The starting design is an 87-residue minibinder whose three helices lie against a largely helical surface of its target, an ESAT-6-like protein from Nocardia.

Target sequence: MTDSYRVDLDELDDVSAQLKGFVQFLTESIANIQQRTSALQSQWSGESASAANDAFTKWLAGAQDVADGIETMRTAALSAKDRYNAAVATNLQMLGRTTGNPS

Starting binder sequence: SVEEREKQVKEALEALEKVDEAAIEERFSNKDSSEYKDVEAFRKKGDIFFKGKSKEEIIKIVKERYRNSISSLLKDFEKELLKAAKQ

The binder's first helix runs along the target from Trp44 to Phe25, its second sits by target Asp14 and Gln18, and its third passes target Phe22, Ile33 and Trp59 to end near Ala51. All structures and binding effects here come from computation rather than measurement. Each variant is built on, and compared with, the best design so far, called the incumbent.

What happens on changing binder serine 69 to leucine, in the third helix? The predicted stability of the complex is about the same, and the edit is not kept. Serine rests against target Phe22, whereas leucine only grazes target Val66 and Ile70, so the larger hydrophobic side chain seems to gain little here.

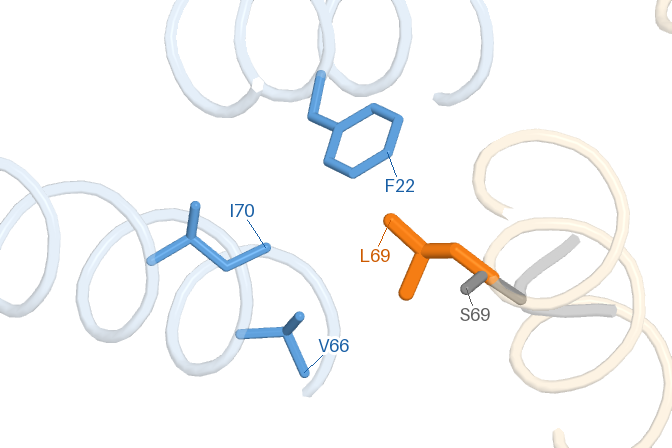
Serine 69 to leucine, with the old side chain gray, the new one orange, and target Phe22, Val66 and Ile70 blue. The close-ups each come from a single predicted structure, whose polar contacts are dashed; the text follows the consensus of the predictions, so the two can differ.

What about aspartate 47 to serine, in a binder loop? This edit is predicted to stabilize the complex, and the variant becomes the incumbent. Aspartate has no lasting contact, while serine brushes target Asp14, and binder Ile48 now meets target Glu11. Removing a negative charge beside this acidic patch plausibly eases repulsion.

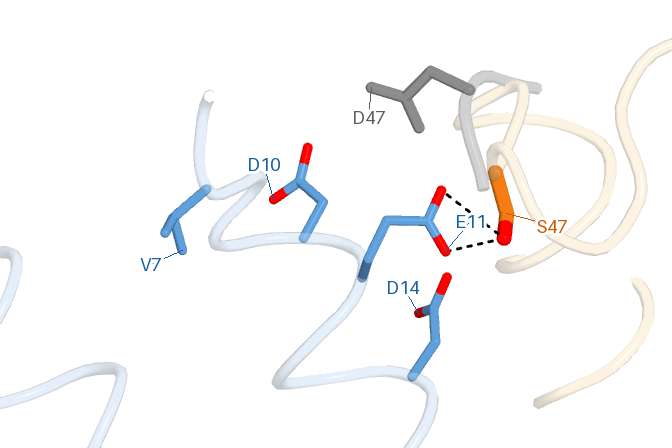
Aspartate 47 to serine, with target Val7, Asp10, Glu11 and Asp14.

How does alanine 84 to asparagine fare, near the end of the binder's third helix? It is predicted to destabilize the complex greatly and is dropped. Alanine fits against target Ala51 and Ala52, but the variant cannot be placed reliably on the target. A snug spot suited to a methyl group probably has no room for a polar amide.

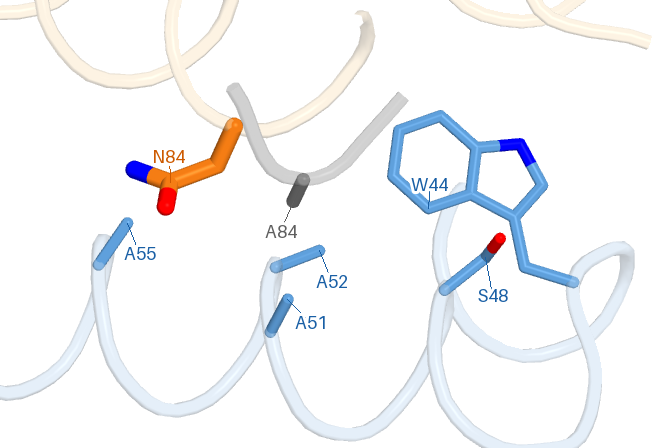
Alanine 84 to asparagine, with target Ala51, Ala52 and their neighbors.

What if the binder combines lysine 45 to alanine, in the second helix, with alanine 84 to valine? Strong destabilization is predicted, with no dependable binding arrangement, so the incumbent stays. Lysine contacts target Asp10 and forms a salt bridge with target Asp14, which alanine cannot do. Branched valine may also crowd target Ala51 and Ala52, though either edit could be responsible.

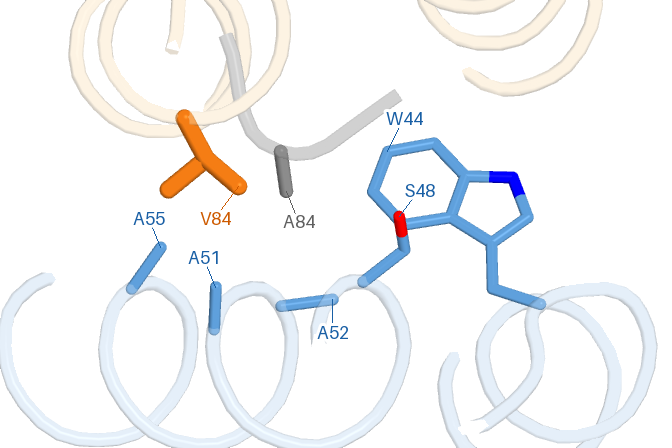
Alanine 84 to valine, with target Trp44, Ser48, Ala51, Ala52 and Ala55.

What follows from arginine 5 to tryptophan, early in the binder's first helix? The edit is predicted to destabilize the complex severely and is set aside. Arginine lies against target Trp44 and Ser48, hydrogen bonding to the serine. The variant's placement is uncertain, but a rigid indole presumably cannot mimic that flexible chain and polar tip.

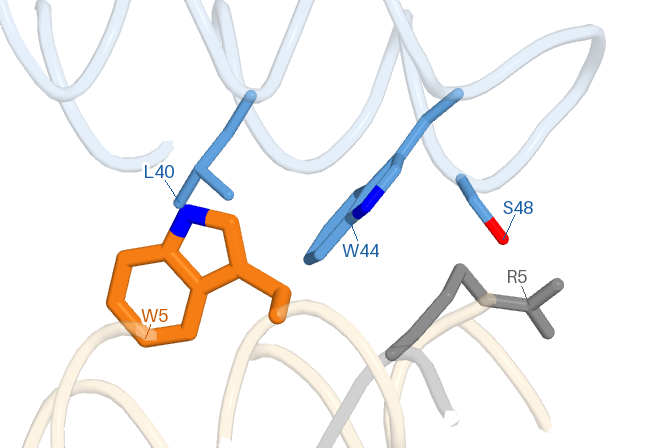
Arginine 5 to tryptophan, overlaid on the earlier design's pose, with target Leu40, Trp44 and Ser48.

How does the binder respond to glutamate 35 to alanine, in its second helix, plus phenylalanine 49 to glutamate, in a loop? Predicted stability is essentially unchanged, and the incumbent remains. Alanine gives up a faint contact with target Gly21. The new glutamate trades phenylalanine's packing on target Val15 for a light touch on target Gln18, while binder Ala12 gains contact with target Arg36. These changes may be minor or may cancel.

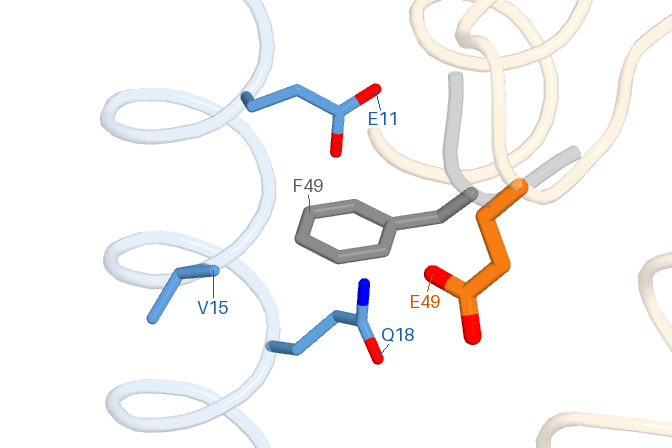
Phenylalanine 49 to glutamate, with target Glu11, Val15 and Gln18.

What comes of alanine 23 to phenylalanine with arginine 27 to glutamine, both in the binder's first helix? Together they are predicted to destabilize the complex greatly, and neither is kept. Both original residues touch target Phe25, and the arginine also meets target Gln24 and pairs with Glu28. No reliable arrangement emerges for the variant. Crowding by the new ring, loss of the salt bridge, or both could explain this.

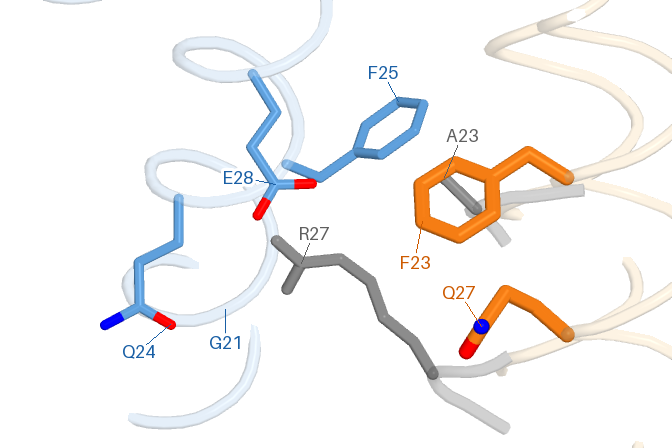
Alanine 23 to phenylalanine and arginine 27 to glutamine, overlaid on the earlier design's pose, with target Gln24, Phe25 and Glu28.

And aspartate 20 to phenylalanine, in the same helix? This is predicted to destabilize the complex, so aspartate stays. It touches target Phe25 and hydrogen bonds to target Ser29, whereas phenylalanine lies against target Ser29 and Ile33. Other contacts come and go, but the likely cost is covering a hydroxyl group while removing its bonding partner.

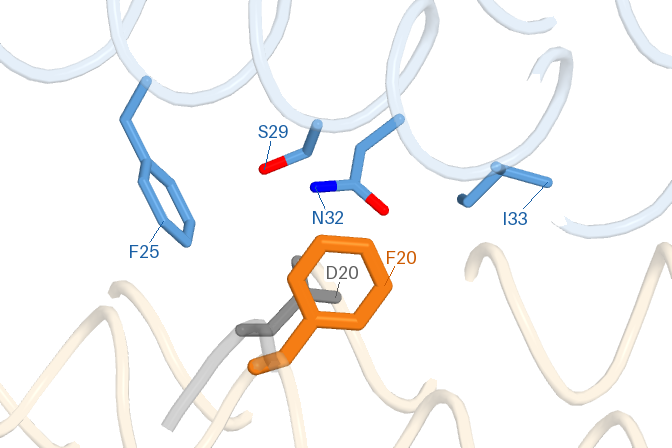
Aspartate 20 to phenylalanine, with target Phe25, Ser29, Asn32 and Ile33.

What is the effect of serine 47 to asparagine in the binder loop, alongside leucine 74 to valine in the third helix? The pair is predicted to destabilize the complex and is discarded. Asparagine gains a hydrogen bond to target Asp14, but the shorter valine scarcely reaches target Ile33, where leucine packs. Binder Asp20 also loses its bond to target Ser29. The losses appear to outweigh the gains, although neither edit is isolated.

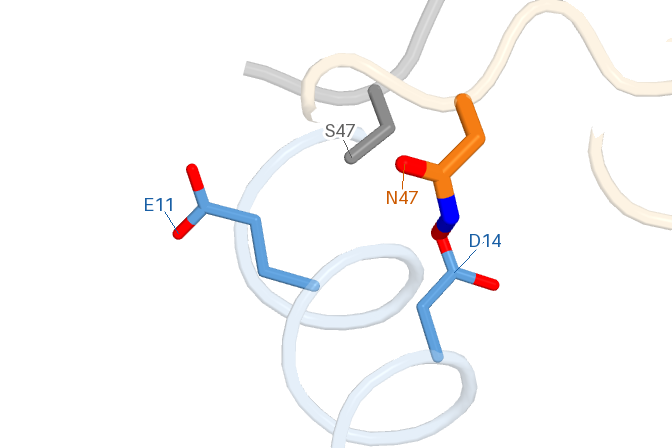
Serine 47 to asparagine, with target Glu11 and Asp14.

How does leucine 73 to proline play out in the binder's third helix? A large destabilization is predicted, leaving no trustworthy placement, and leucine is retained. Its backbone hydrogen bonds to target Trp59. Proline lacks an amide hydrogen and tends to kink helices, so it probably distorts this stretch of the interface.

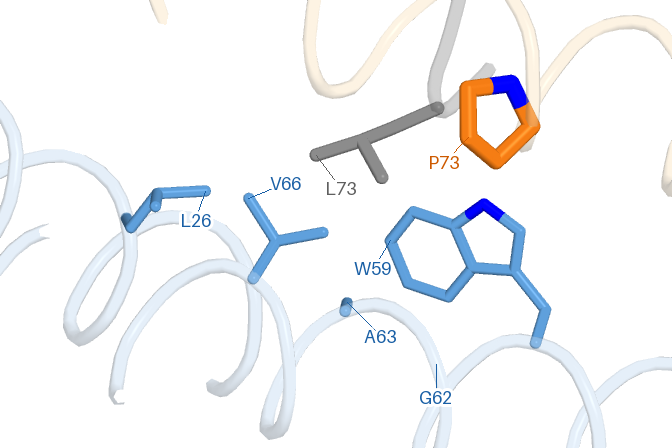
Leucine 73 to proline, with target Leu26, Trp59, Ala63 and their neighbors.

What if valine 19 to arginine, in the binder's first helix, accompanies phenylalanine 49 to glutamate? The combination is predicted to stabilize the complex and becomes the incumbent. Valine only skims target Asn32, while arginine lies along it and forms a hydrogen bond. Glutamate leaves target Val15 and grazes target Glu11 and Gln18. Binder Phe42 and Ser47 also gain contact with target Ala17 and Glu11, respectively. Arginine's polar reach is a plausible cause, but it is not tested alone.

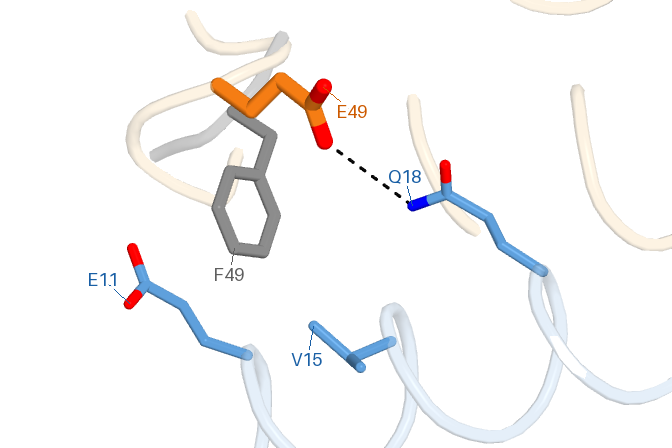
Phenylalanine 49 to glutamate, shown beside target Glu11, Val15 and Gln18.

Where does alanine 12 to leucine, in the binder's first helix, lead when paired with serine 69 to leucine? These edits are predicted to stabilize the complex, and both pass into the incumbent. Binder Leu12 keeps alanine's contact with target Arg36 and adds target Leu40. Binder Leu69 settles against target Ile70, where serine by now has no steady partner. Added hydrophobic packing seems to outweigh losses elsewhere, including binder Arg5's hydrogen bond to target Ser48, but each leucine's share is unknown.

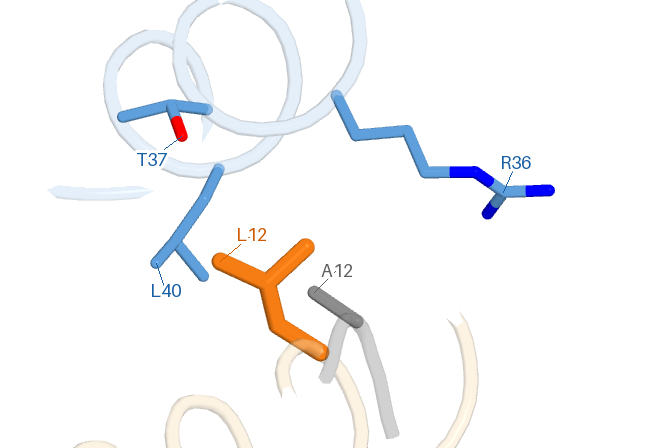
Alanine 12 to leucine, with target Arg36, Thr37 and Leu40.

What about tyrosine 66 to phenylalanine in the binder's third helix, with glutamine 87 to histidine at its tail? They are predicted to destabilize the complex sharply, and the incumbent stands. Tyrosine nestles against target Gly21, Phe22 and Phe25 and hydrogen bonds to the glycine's backbone, while glutamine touches target Glu47, Ser48 and Ala51. The variant has no clear binding arrangement. Losing the tyrosine hydroxyl may matter, but so may introducing histidine.

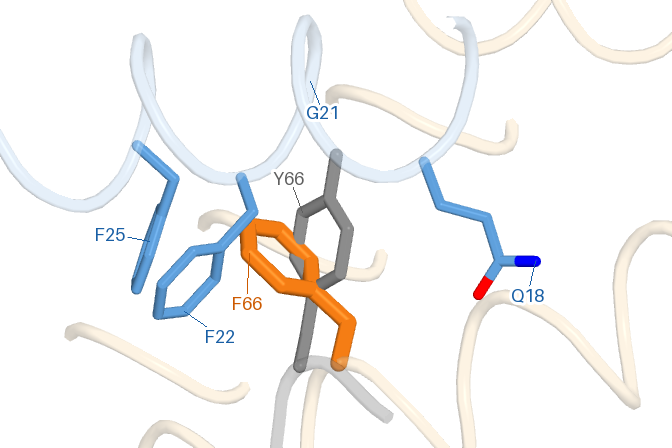
Tyrosine 66 to phenylalanine, with target Gln18, Gly21, Phe22 and Phe25.

How does binder lysine 45 to serine compare? It is predicted neither to stabilize nor to destabilize the complex appreciably, and is not adopted. In this incumbent, lysine only brushes target Asp10 and Asp13. Serine contacts target Asp10 and hydrogen bonds to Asp14, and the backbone of binder Gly46 bonds to target Asp10. These gains may merely offset the lost positive charge.

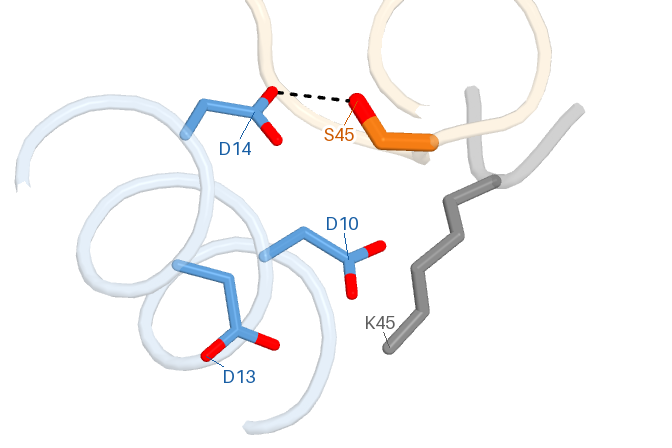
Lysine 45 to serine, with target Asp10, Asp13 and Asp14.

What do leucine 12 to tyrosine and arginine 27 to leucine do in the binder's first helix? The prediction is that they destabilize the complex, so both are dropped. Tyrosine keeps contact with target Arg36 and Leu40 and adds hydrogen bonding to target Thr37. Binder Leu27 still meets target Phe25 but cannot form arginine's salt bridge with target Glu28. That loss is a reasonable suspect, though binder Gln8 and Leu74 also lose packing.

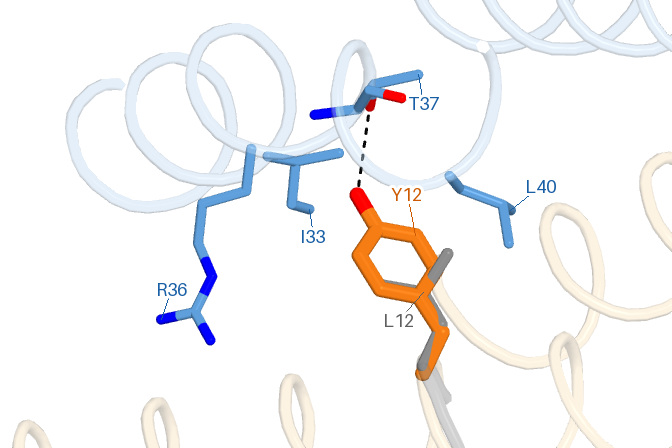
Leucine 12 to tyrosine, with target Ile33, Arg36, Thr37 and Leu40.

What results when the binder takes arginine 19 to histidine and glutamate 35 to leucine? This pairing is predicted to destabilize the complex and is not carried forward. Histidine contacts and hydrogen bonds to target Asn32, which arginine now only grazes, while leucine loses glutamate's faint touch on target Gly21. The contacts do not explain the outcome.

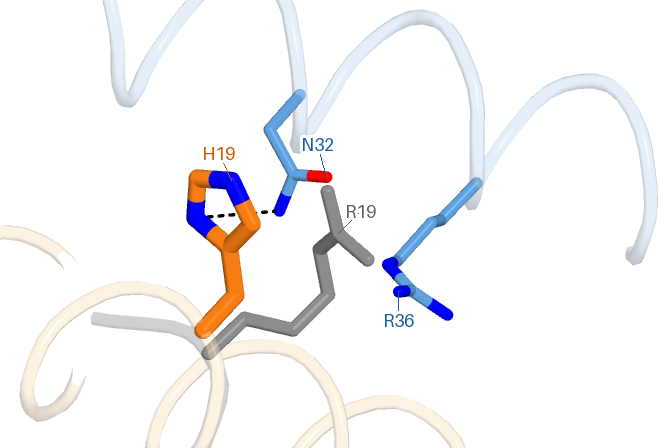
Arginine 19 to histidine, with target Asn32 and Arg36.

How do isoleucine 24 to serine and arginine 27 to tyrosine fare in the binder's first helix? They are predicted to destabilize the complex greatly, and the incumbent holds. Both positions still touch target Phe25, but the salt bridge to target Glu28 disappears and the binder shifts. Its third helix gains contacts with target Val66 and Ile70, while its Phe42 leaves target Asp14, Ala17 and Gln18. The original pair may help hold the binder in register.

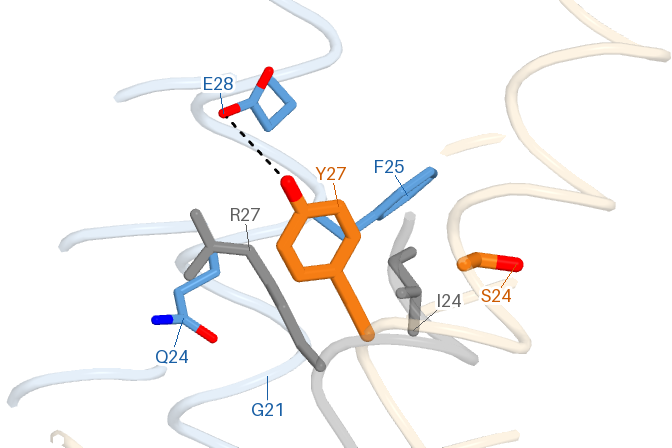
Isoleucine 24 to serine and arginine 27 to tyrosine, with the old binder overlaid on the new pose, beside target Gln24, Phe25 and Glu28.

The best design overall carries alanine 12 to leucine, valine 19 to arginine, aspartate 47 to serine, phenylalanine 49 to glutamate and serine 69 to leucine. Together these are predicted to stabilize the complex greatly relative to the start, with a confidently modelled interface.

Final binder sequence: SVEEREKQVKELLEALEKRDEAAIEERFSNKDSSEYKDVEAFRKKGSIEFKGKSKEEIIKIVKERYRNLISSLLKDFEKELLKAAKQ

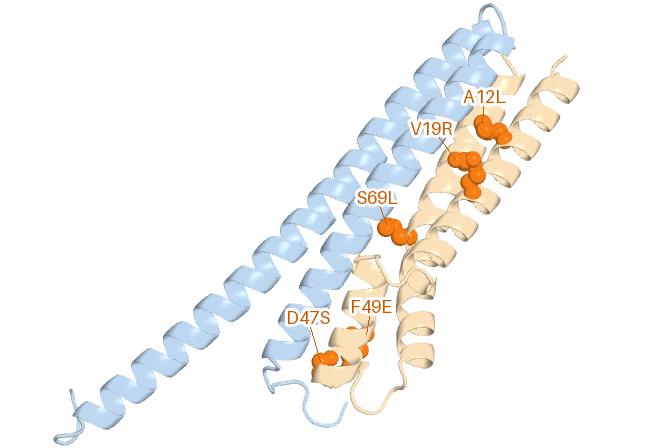
The whole final complex, with the target pale blue, the binder pale orange, and side chains that differ from the start as orange spheres.

The predictions favor a binder that lays hydrophobic side chains along this target's helices: binder Leu12 on target Leu40, Leu69 on target Ile70, Ile24 and Ile70 on target Phe25, and Leu16, Leu74 and Phe77 around target Ile33. They also favor keeping specific polar partners: binder Asp20 for target Ser29, Arg27 for target Glu28, and Tyr66 for the backbone of target Gly21, though the last two are only edited alongside other positions. Binder position 5 suits a flexible arginine beside target Trp44, position 47 a small neutral serine by the acidic patch, and position 84 a compact alanine.

The predictions argue against proline at binder position 73, bulky rings at 5 or 20, larger side chains at 84, and negative charge at 47. They also caution against judging an edit by a new hydrogen bond, since several variants gain one with no predicted benefit to the complex.